Nanobody variants against NSD3

A proline near the end of the target sequence, flanked by an aspartate and a methionine, puts a nonpolar ring right beside a negative charge. It belongs to the histone methyltransferase NSD3, at a site made of loops and a short strand. All structures and binding outcomes here come from computation, not from measurement.

Target sequence: SNARKIKTEPKQMHEDYCFQCGDGGELVMCDKKDCPKAYHLLCLNLTQPPYGKWECPWHQCDECSSAAVSFCEFCPHSFCKDHEKGALVPSALEGRLCCSEHDPMAP

Starting nanobody: QVQLVESGGGLVQAGGSLRLSCAASGSTLIAILMGWYRQAPGKQRELVATINIVGRTRYADSVKGRFTISRDNAKNTVYLQMNSLKPEDTAVYYCRHIIDRSGVLEDYWGQGTQVTVSS

The two are predicted to dock like this:
Amino acid sequence: SNARKIKTEPKQMHEDYCFQCGDGGELVMCDKKDCPKAYHLLCLNLTQPPYGKWECPWHQCDECSSAAVSFCEFCPHSFCKDHEKGALVPSALEGRLCCSEHDPMAP
Amino acid sequence: QVQLVESGGGLVQAGGSLRLSCAASGSTLIAILMGWYRQAPGKQRELVATINIVGRTRYADSVKGRFTISRDNAKNTVYLQMNSLKPEDTAVYYCRHIIDRSGVLEDYWGQGTQVTVSS
């Protein structure tokens, strides 16, 4: 057999700052596979941590309930296939995409 | 070299209208973002309105419903229609173009045009 031995598993790493405001502190972490985003409860308008597995707002389109396929790299704004046109532009930070809430020269 | 030339500013009575224009010369590239910003005496410069290459717009809350940004890509020009002007709109208005030249963003600003709204 040509089976490859698996020597490592990906480790899920979460950022140590809130994706909404950029500050550190106590954060709730997104449970979606491979998503590193974390948030303050207050920035989510929550008074208690979410129960169970929780997916952050970055995975749902800003304009509807559909799954996002295009993502702002600087805040939780994101867009489905139907709403992504013109929603993101490249920024001066290595071409990373930003939504209209950001100055592309200083996202 | 790219140069931005604003026009259309001036003195107007409260409730009146002005239309600002800003043409870019020296570039055949279409800006990925065009915008208007303003600065009143003693205050920091603030965003007024932006418009991207496909026409998606953003406005400051203070001007929504009164100001309209538009662009003409053939003339490399951005416009700001300002209606129902108020004394607090008094400021120097600056036009901005951001041009994507082969993955490198170039940020251009005009020298500004004065808008004064009297009571």
């Amino acid at each position: 057999s040509n089976a490859r031995k698996i020597k490592t598993e990906p480790k899920q790493m979460h950022e140590d700052y809130c994706f909404q405001c950029g500050d550190g502190g106590e954060l709730v972490m997104c449970d979606k596979k491979d998503c590193p985003k974390a948030y303050h409860l207050l920035c989510l308008n929550l008074t208690q941590p979410p129960y169970g597995k929780w997916e952050c707002p970055w995975h749902q389109c800003d304009e509807c309930s559909s799954a996002a396929v295009s993502f702002c790299e600087f805040c939780p704004h994101s867009f489905c296939k139907d709403h992504e046109k013109g929603a993101l532009v490249p920024s001066a930070l290595e071409g990373r995409l930003c939504c209209s809430e950001h100055d592309p020269m200083a996202p | 070299q790219v140069q931005l030339v604003e026009s259309g500013g001036g003195l107007v009575q409260a409730g009146g209208s002005l239309r600002l224009s800003c043409a870019a010369s020296g570039s055949t590239l279409i800006a990925i973002l065009m915008g208007w910003y303003r600065q009143a005496p003693g205050k920091q410069r603030e965003l007024v309105a932006t418009i991207n290459i496909v026409g998606r717009t953003r406005y400051a809350d203070s001007v929504k419903g009164r100001f309209t940004i538009s662009r003409d890509n053939a003339k490399n020009t951005v416009y700001l229609q300002m209606n129902s002007l108020k004394p607090e709109d008094t400021a120097v208005y600056y036009c901005r173009h951001i041009i994507d030249r082969s993955g490198v963003l170039e940020d251009y600003w005009g020298q500004g045009t004065q808008v004064t709204v009297s009571s």

Numbering runs sequentially along each chain, not by an antibody scheme. Mutations are always in the nanobody, and each variant is compared with the template, the best design up to that point.

Arg56Thr + Arg58Tyr is predicted to destabilize the complex severely. In the template, these CDR2 arginines form salt bridges with the target's Glu63 and Glu101, respectively. Arg56 also rests on target Ala87, and Arg58 hydrogen-bonds to the Ser100 backbone. Both charges go at once, and the variant has no reliable binding pose.

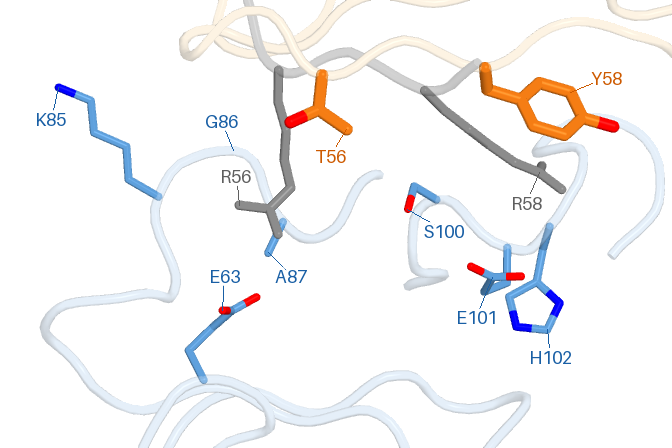
Arg56Thr + Arg58Tyr near target Glu63, Ala87, Ser100 and Glu101, with old side chains gray, new ones orange and target residues blue. Throughout, dashed lines are the polar contacts of just the one model drawn; the text follows the consensus of the predictions, so the two can differ.

Arg96Gln + Leu105Pro is predicted to weaken binding greatly. Both lie in CDR3, where Arg96 pairs with target Asp103 and Leu105 nestles against target Ser91, Ala92, Pro104 and Met105. Glutamine is neutral and proline constrains the backbone, so either could explain why no convincing complex emerges.

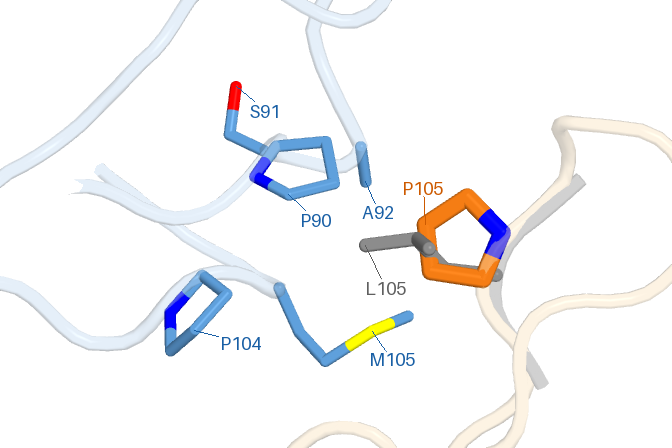
Leu105Pro, overlaid on the template's pose, near target Ser91, Ala92, Pro104 and Met105.

With Ile32Tyr + Arg56Trp, the complex is predicted to be strongly destabilized. Ile32 in CDR1 had touched target Pro90, while Arg56 reached Glu63. The larger aromatic rings may fit poorly, but the pose is too uncertain to tell.

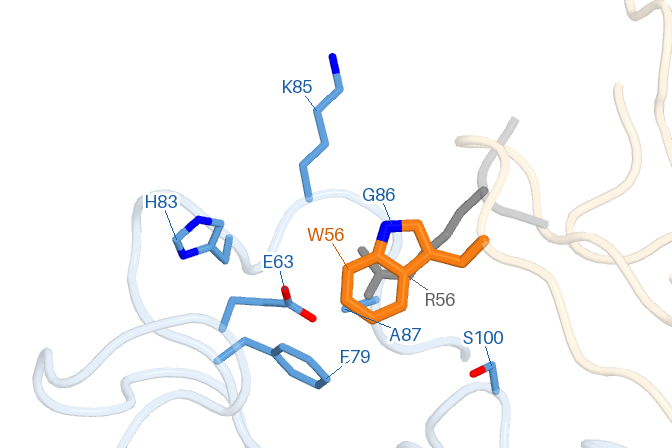
Arg56Trp near target Glu63, His83 and Ala87.

Arg96Ser is predicted to weaken binding sharply. Serine is short and uncharged, so it cannot keep the salt bridge to target Asp103. That a single mutation leaves no dependable pose suggests that this pairing anchors CDR3.

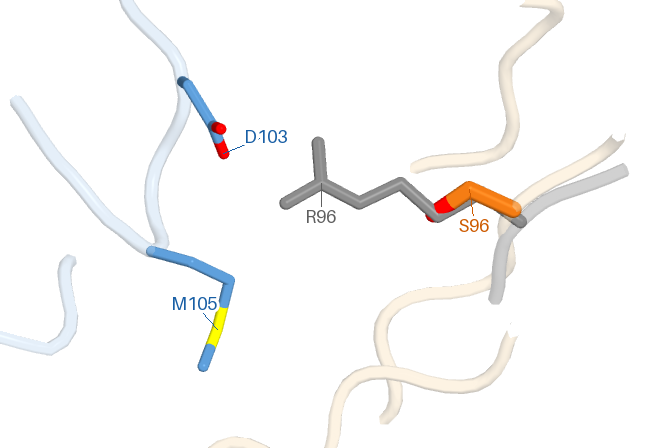
Arg96Ser beside target Asp103 and Met105.

Arg58Gly is predicted to destabilize the complex markedly. Glycine removes the side chain that bonded to the target's Ser100 backbone and lay against Glu101, and it may also loosen CDR2. The nanobody cannot be placed with confidence.

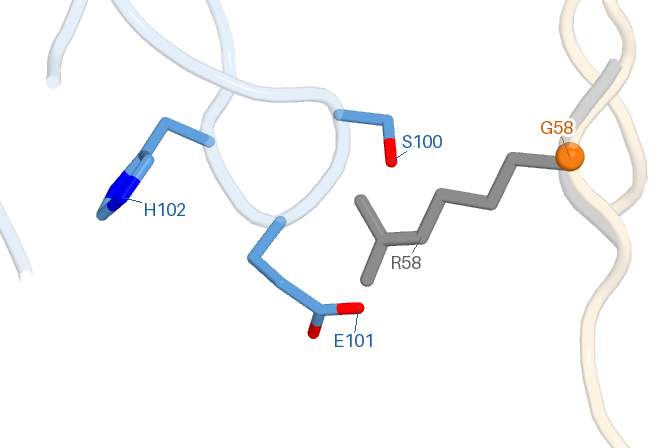
Arg58Gly, overlaid on the template's pose, near target Ser100, Glu101 and His102.

For Arg96His, binding is predicted to weaken greatly. Histidine is shorter than arginine and mostly neutral at physiological pH, making it an unlikely partner for target Asp103. No reliable pose remains.

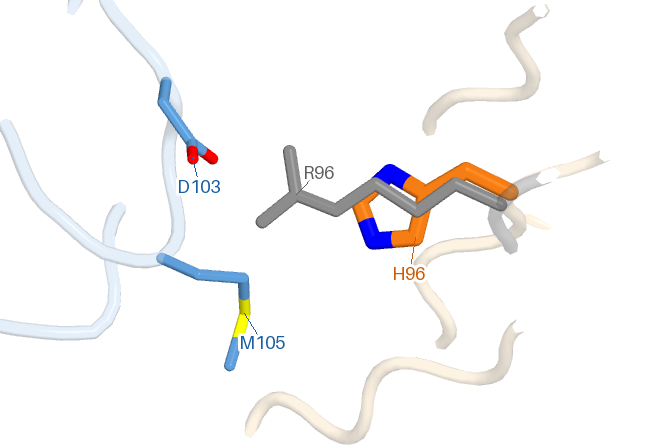
Arg96His beside target Asp103 and Met105.

Asn52Thr is predicted to leave binding essentially unchanged, and the template stays. Asn52 in CDR2 hydrogen-bonds to the backbone of target Gly86, whereas threonine only grazes Gly86 and Val89. That hydrogen bond appears dispensable.

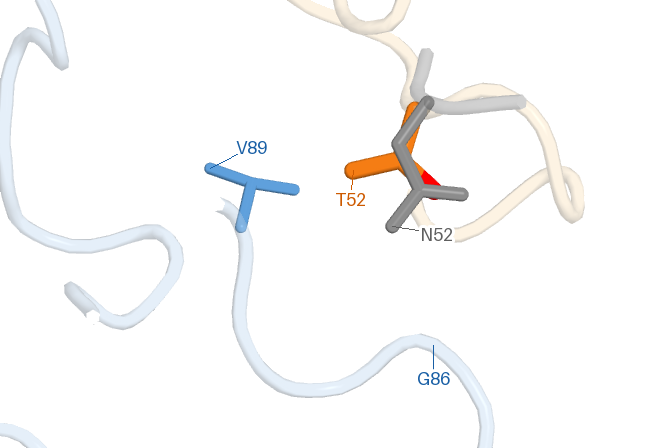
Asn52Thr near target Gly86 and Val89.

Leu105Val + Asp107Ser is predicted to destabilize the complex severely. Both CDR3 side chains shrink where they had met target Met105, and valine may fall short of the Ala92 and Pro104 surface that leucine covered. Lost packing is a plausible cause, though the variant gives no trustworthy pose to check.

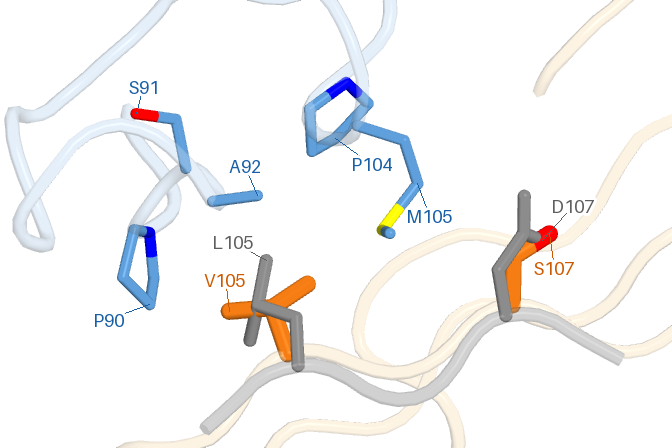
Leu105Val + Asp107Ser near target Ser91, Ala92, Pro104 and Met105.

Arg96Asn is predicted to weaken binding drastically, with no credible pose. An amide can donate hydrogen bonds, but it lacks the length and charge that arginine offers target Asp103.

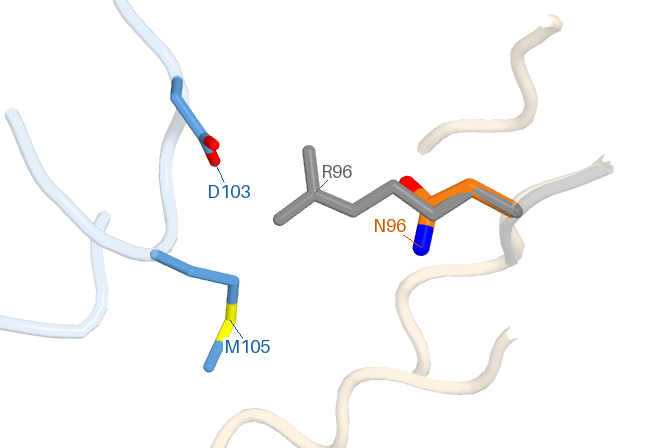
Arg96Asn, overlaid on the template's pose, beside target Asp103 and Met105.

Arg56Leu + Asp107Arg is predicted to destabilize the complex heavily. Leucine gives up the salt bridge to target Glu63, while arginine reverses the charge of a residue lying against target Met105. The placement becomes uncertain, and the two effects cannot be separated.

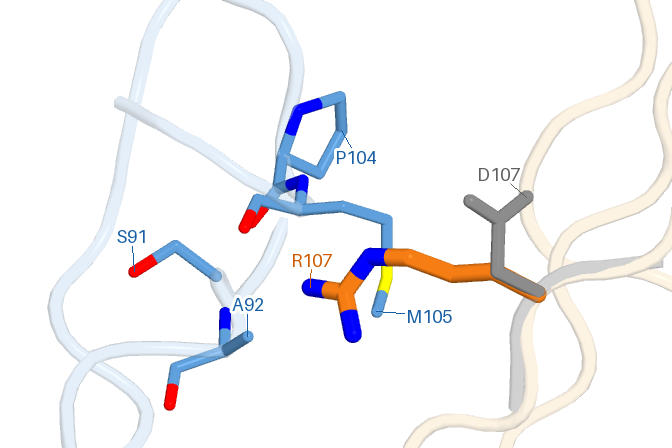
Asp107Arg, overlaid on the template's pose, near target Ala92, Pro104 and Met105.

Asn52Leu is predicted to strengthen binding. Leucine trades the hydrogen bond to target Gly86 for packing against Val89 and Ser100, probably covering nonpolar surface that asparagine and threonine leave open. Nearby, the nanobody's Arg58 loses its bond to the Ser100 backbone and now bonds to the Glu101 backbone. This variant becomes the template.

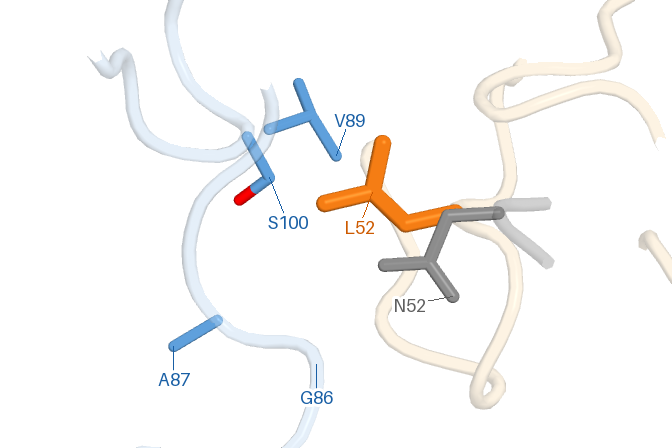
Asn52Leu near target Gly86, Val89 and Ser100.

Arg58Phe + Arg96His is predicted to weaken binding greatly. Phenylalanine cannot make the side-chain hydrogen bond to target Glu101, and histidine replaces the partner of Asp103. No dependable pose is found. Since Arg96His alone did as much to the starting design, this says little about Phe58.

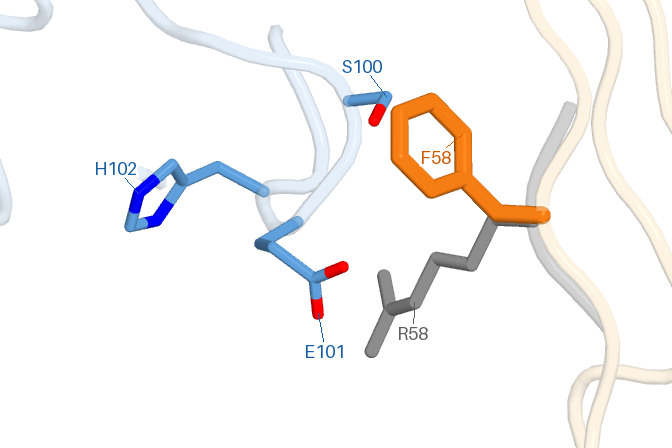
Arg58Phe, overlaid on the template's pose, near target Ser100, Glu101 and His102.

Arg96Asn, now on the Leu52 template, is again predicted to destabilize the complex severely. The pose is unreliable, suggesting that better CDR2 packing cannot make up for the lost salt bridge to target Asp103.

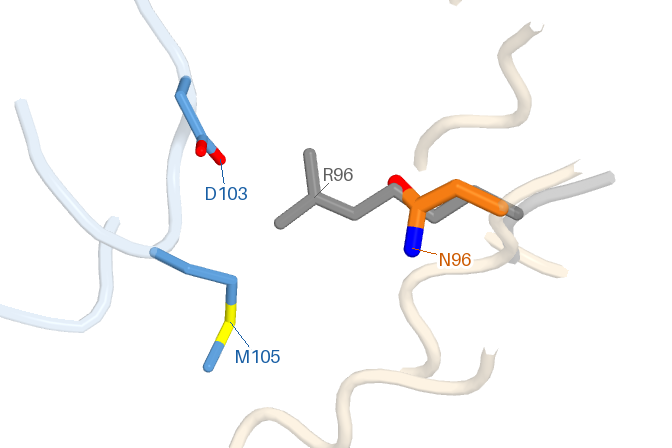
Arg96Asn beside target Asp103 and Met105.

Leu33Phe + Arg56Ala is predicted to stabilize the complex. Phe33 in CDR1 lies against target Pro104 as leucine did, and aromatic rings often stack well on proline. Ala56 only brushes target Gly86 and Ser100, giving up arginine's salt bridge to Glu63, its packing on Ala87 and a hydrogen bond to the His83 backbone seen in this template. The ring may outweigh those losses, but neither mutation is tested alone. Both are carried forward, so the Glu63 bridge is evidently not essential here.

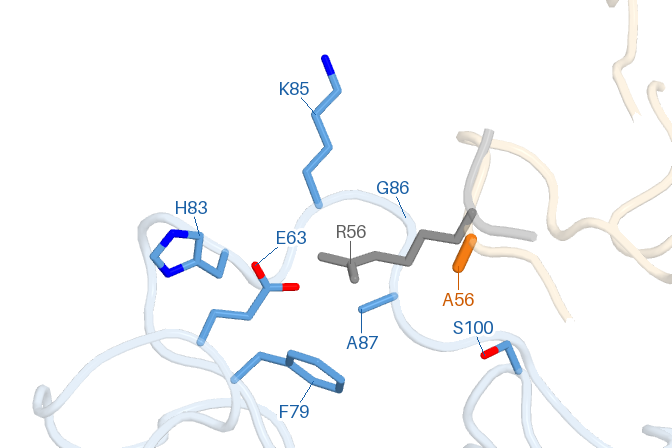
Arg56Ala near target Glu63, His83, Gly86, Ala87 and Ser100.

Thr57Val + Arg58Thr is predicted to weaken binding. Thr57 scarcely met target Ser100, whereas Val57 hydrogen-bonds to it through the main chain. Thr58 bonds to both the side chain and backbone of Ser100, and the nanobody's Thr50 also gains a bond to that backbone. Packing on Ser100 and Glu101 persists, but arginine's bond to the Glu101 backbone is gone. The added bonds do not explain the decline, which may reflect losing a positive charge beside the glutamate.

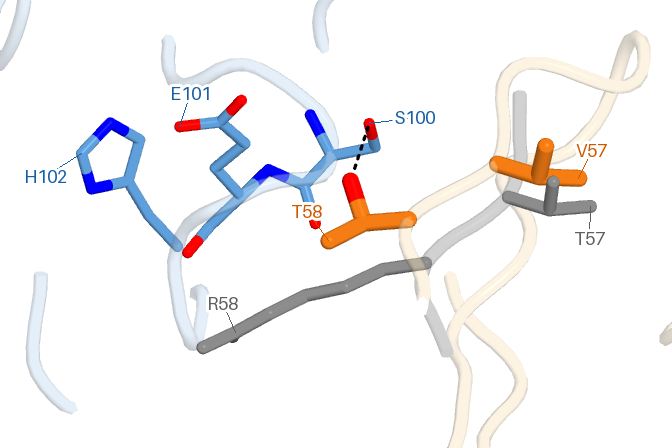
Thr57Val + Arg58Thr near target Ser100, Glu101 and His102.

Leu52Thr + Val54Ser is predicted to destabilize the complex. Thr52 keeps contact with target Ser100 but loses Val89, as does the nanobody's Ile32. Ser54 in CDR2 gains a hydrogen bond to the target's Gly86 backbone but gives up valine's contact with Lys85. The new polar bond seems not to repay the lost packing.

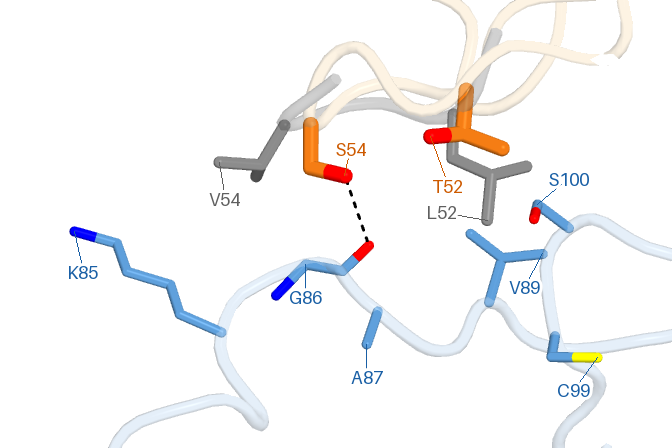
Leu52Thr + Val54Ser near target Lys85, Gly86, Val89 and Ser100.

With Leu52Trp + Asp107Trp, binding is predicted to weaken greatly. Trp52 extends beyond target Val89 and Ser100 to Ala87, Leu88, Cys98 and Cys99, while Trp107 spreads from Met105 to Pro90, Ser91 and Ala92. The nanobody shifts, however: its Ile32 leaves Pro90, its Val54 leaves Lys85, and its Arg96 loses the salt bridge to Asp103. Framework residues Tyr37 and Leu47 meet Asp103 instead, Tyr37 through a hydrogen bond. The added bulk appears to displace more valuable contacts than it creates.

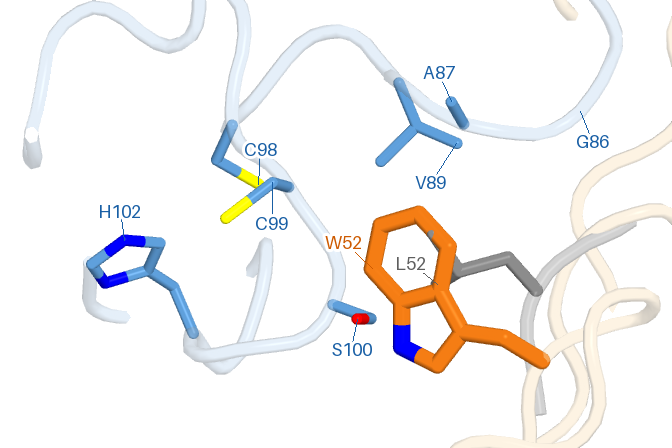
Leu52Trp near target Ala87, Val89, Cys98, Cys99 and Ser100.

Val54His + Ala56Arg is predicted to strengthen binding, and both mutations are kept. His54 rests on target Gly86 without valine's Lys85 contact. Arg56, replacing an alanine that hardly reached the target, restores the Glu63 salt bridge, the His83 backbone bond and the packing on Ala87. These are a likely source of the gain, although the share of each mutation is unknown.

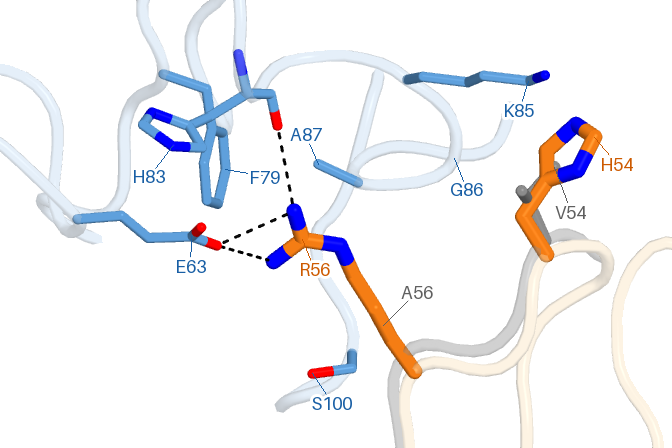
Val54His + Ala56Arg near target Glu63, His83, Gly86 and Ala87.

This last variant is the best overall. It differs from the start by Leu33Phe + Asn52Leu + Val54His and is predicted to bind much more strongly, with moderate confidence in the modelled interface.

Final nanobody: QVQLVESGGGLVQAGGSLRLSCAASGSTLIAIFMGWYRQAPGKQRELVATILIHGRTRYADSVKGRFTISRDNAKNTVYLQMNSLKPEDTAVYYCRHIIDRSGVLEDYWGQGTQVTVSS

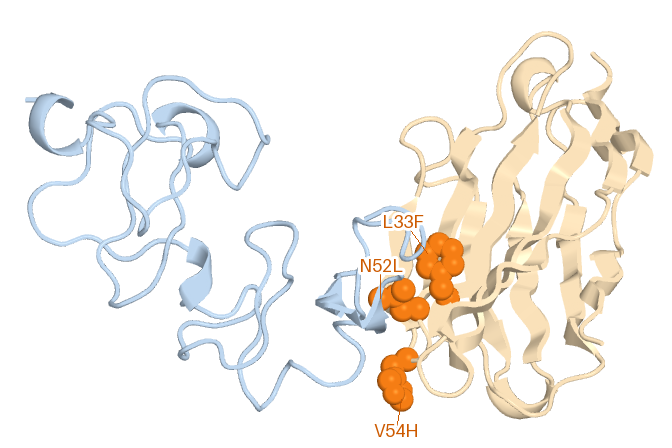
The whole final complex, with the target pale blue, the nanobody pale orange and the side chains that differ from the start as orange spheres.

Against this target, the predictions favor arginines facing the acidic loops, with well-fitted nonpolar side chains between them. The clearest requirement is nanobody Arg96 opposite target Asp103, where serine, histidine and asparagine each carry a large predicted cost. Arg58 is preferred beside target Glu101. Arg56 opposite target Glu63 appears helpful, though a design can do without it.

For packing, the predictions favor leucine at nanobody position 52, against target Val89 and Ser100. The best design also sets Ile32 on target Val89 and Pro90, Phe33 on Pro104 and His54 on Gly86, and covers the Pro104 and Met105 patch with Ile98, Leu105 and Asp107. None of these is tested alone, so their individual value is less certain. The changes to avoid are removing the charge at 96, stripping the side chain at 58, shrinking 105 and 107 together, trading CDR2 packing for small polar groups, and adding bulk that shifts the nanobody off its salt bridge to Asp103.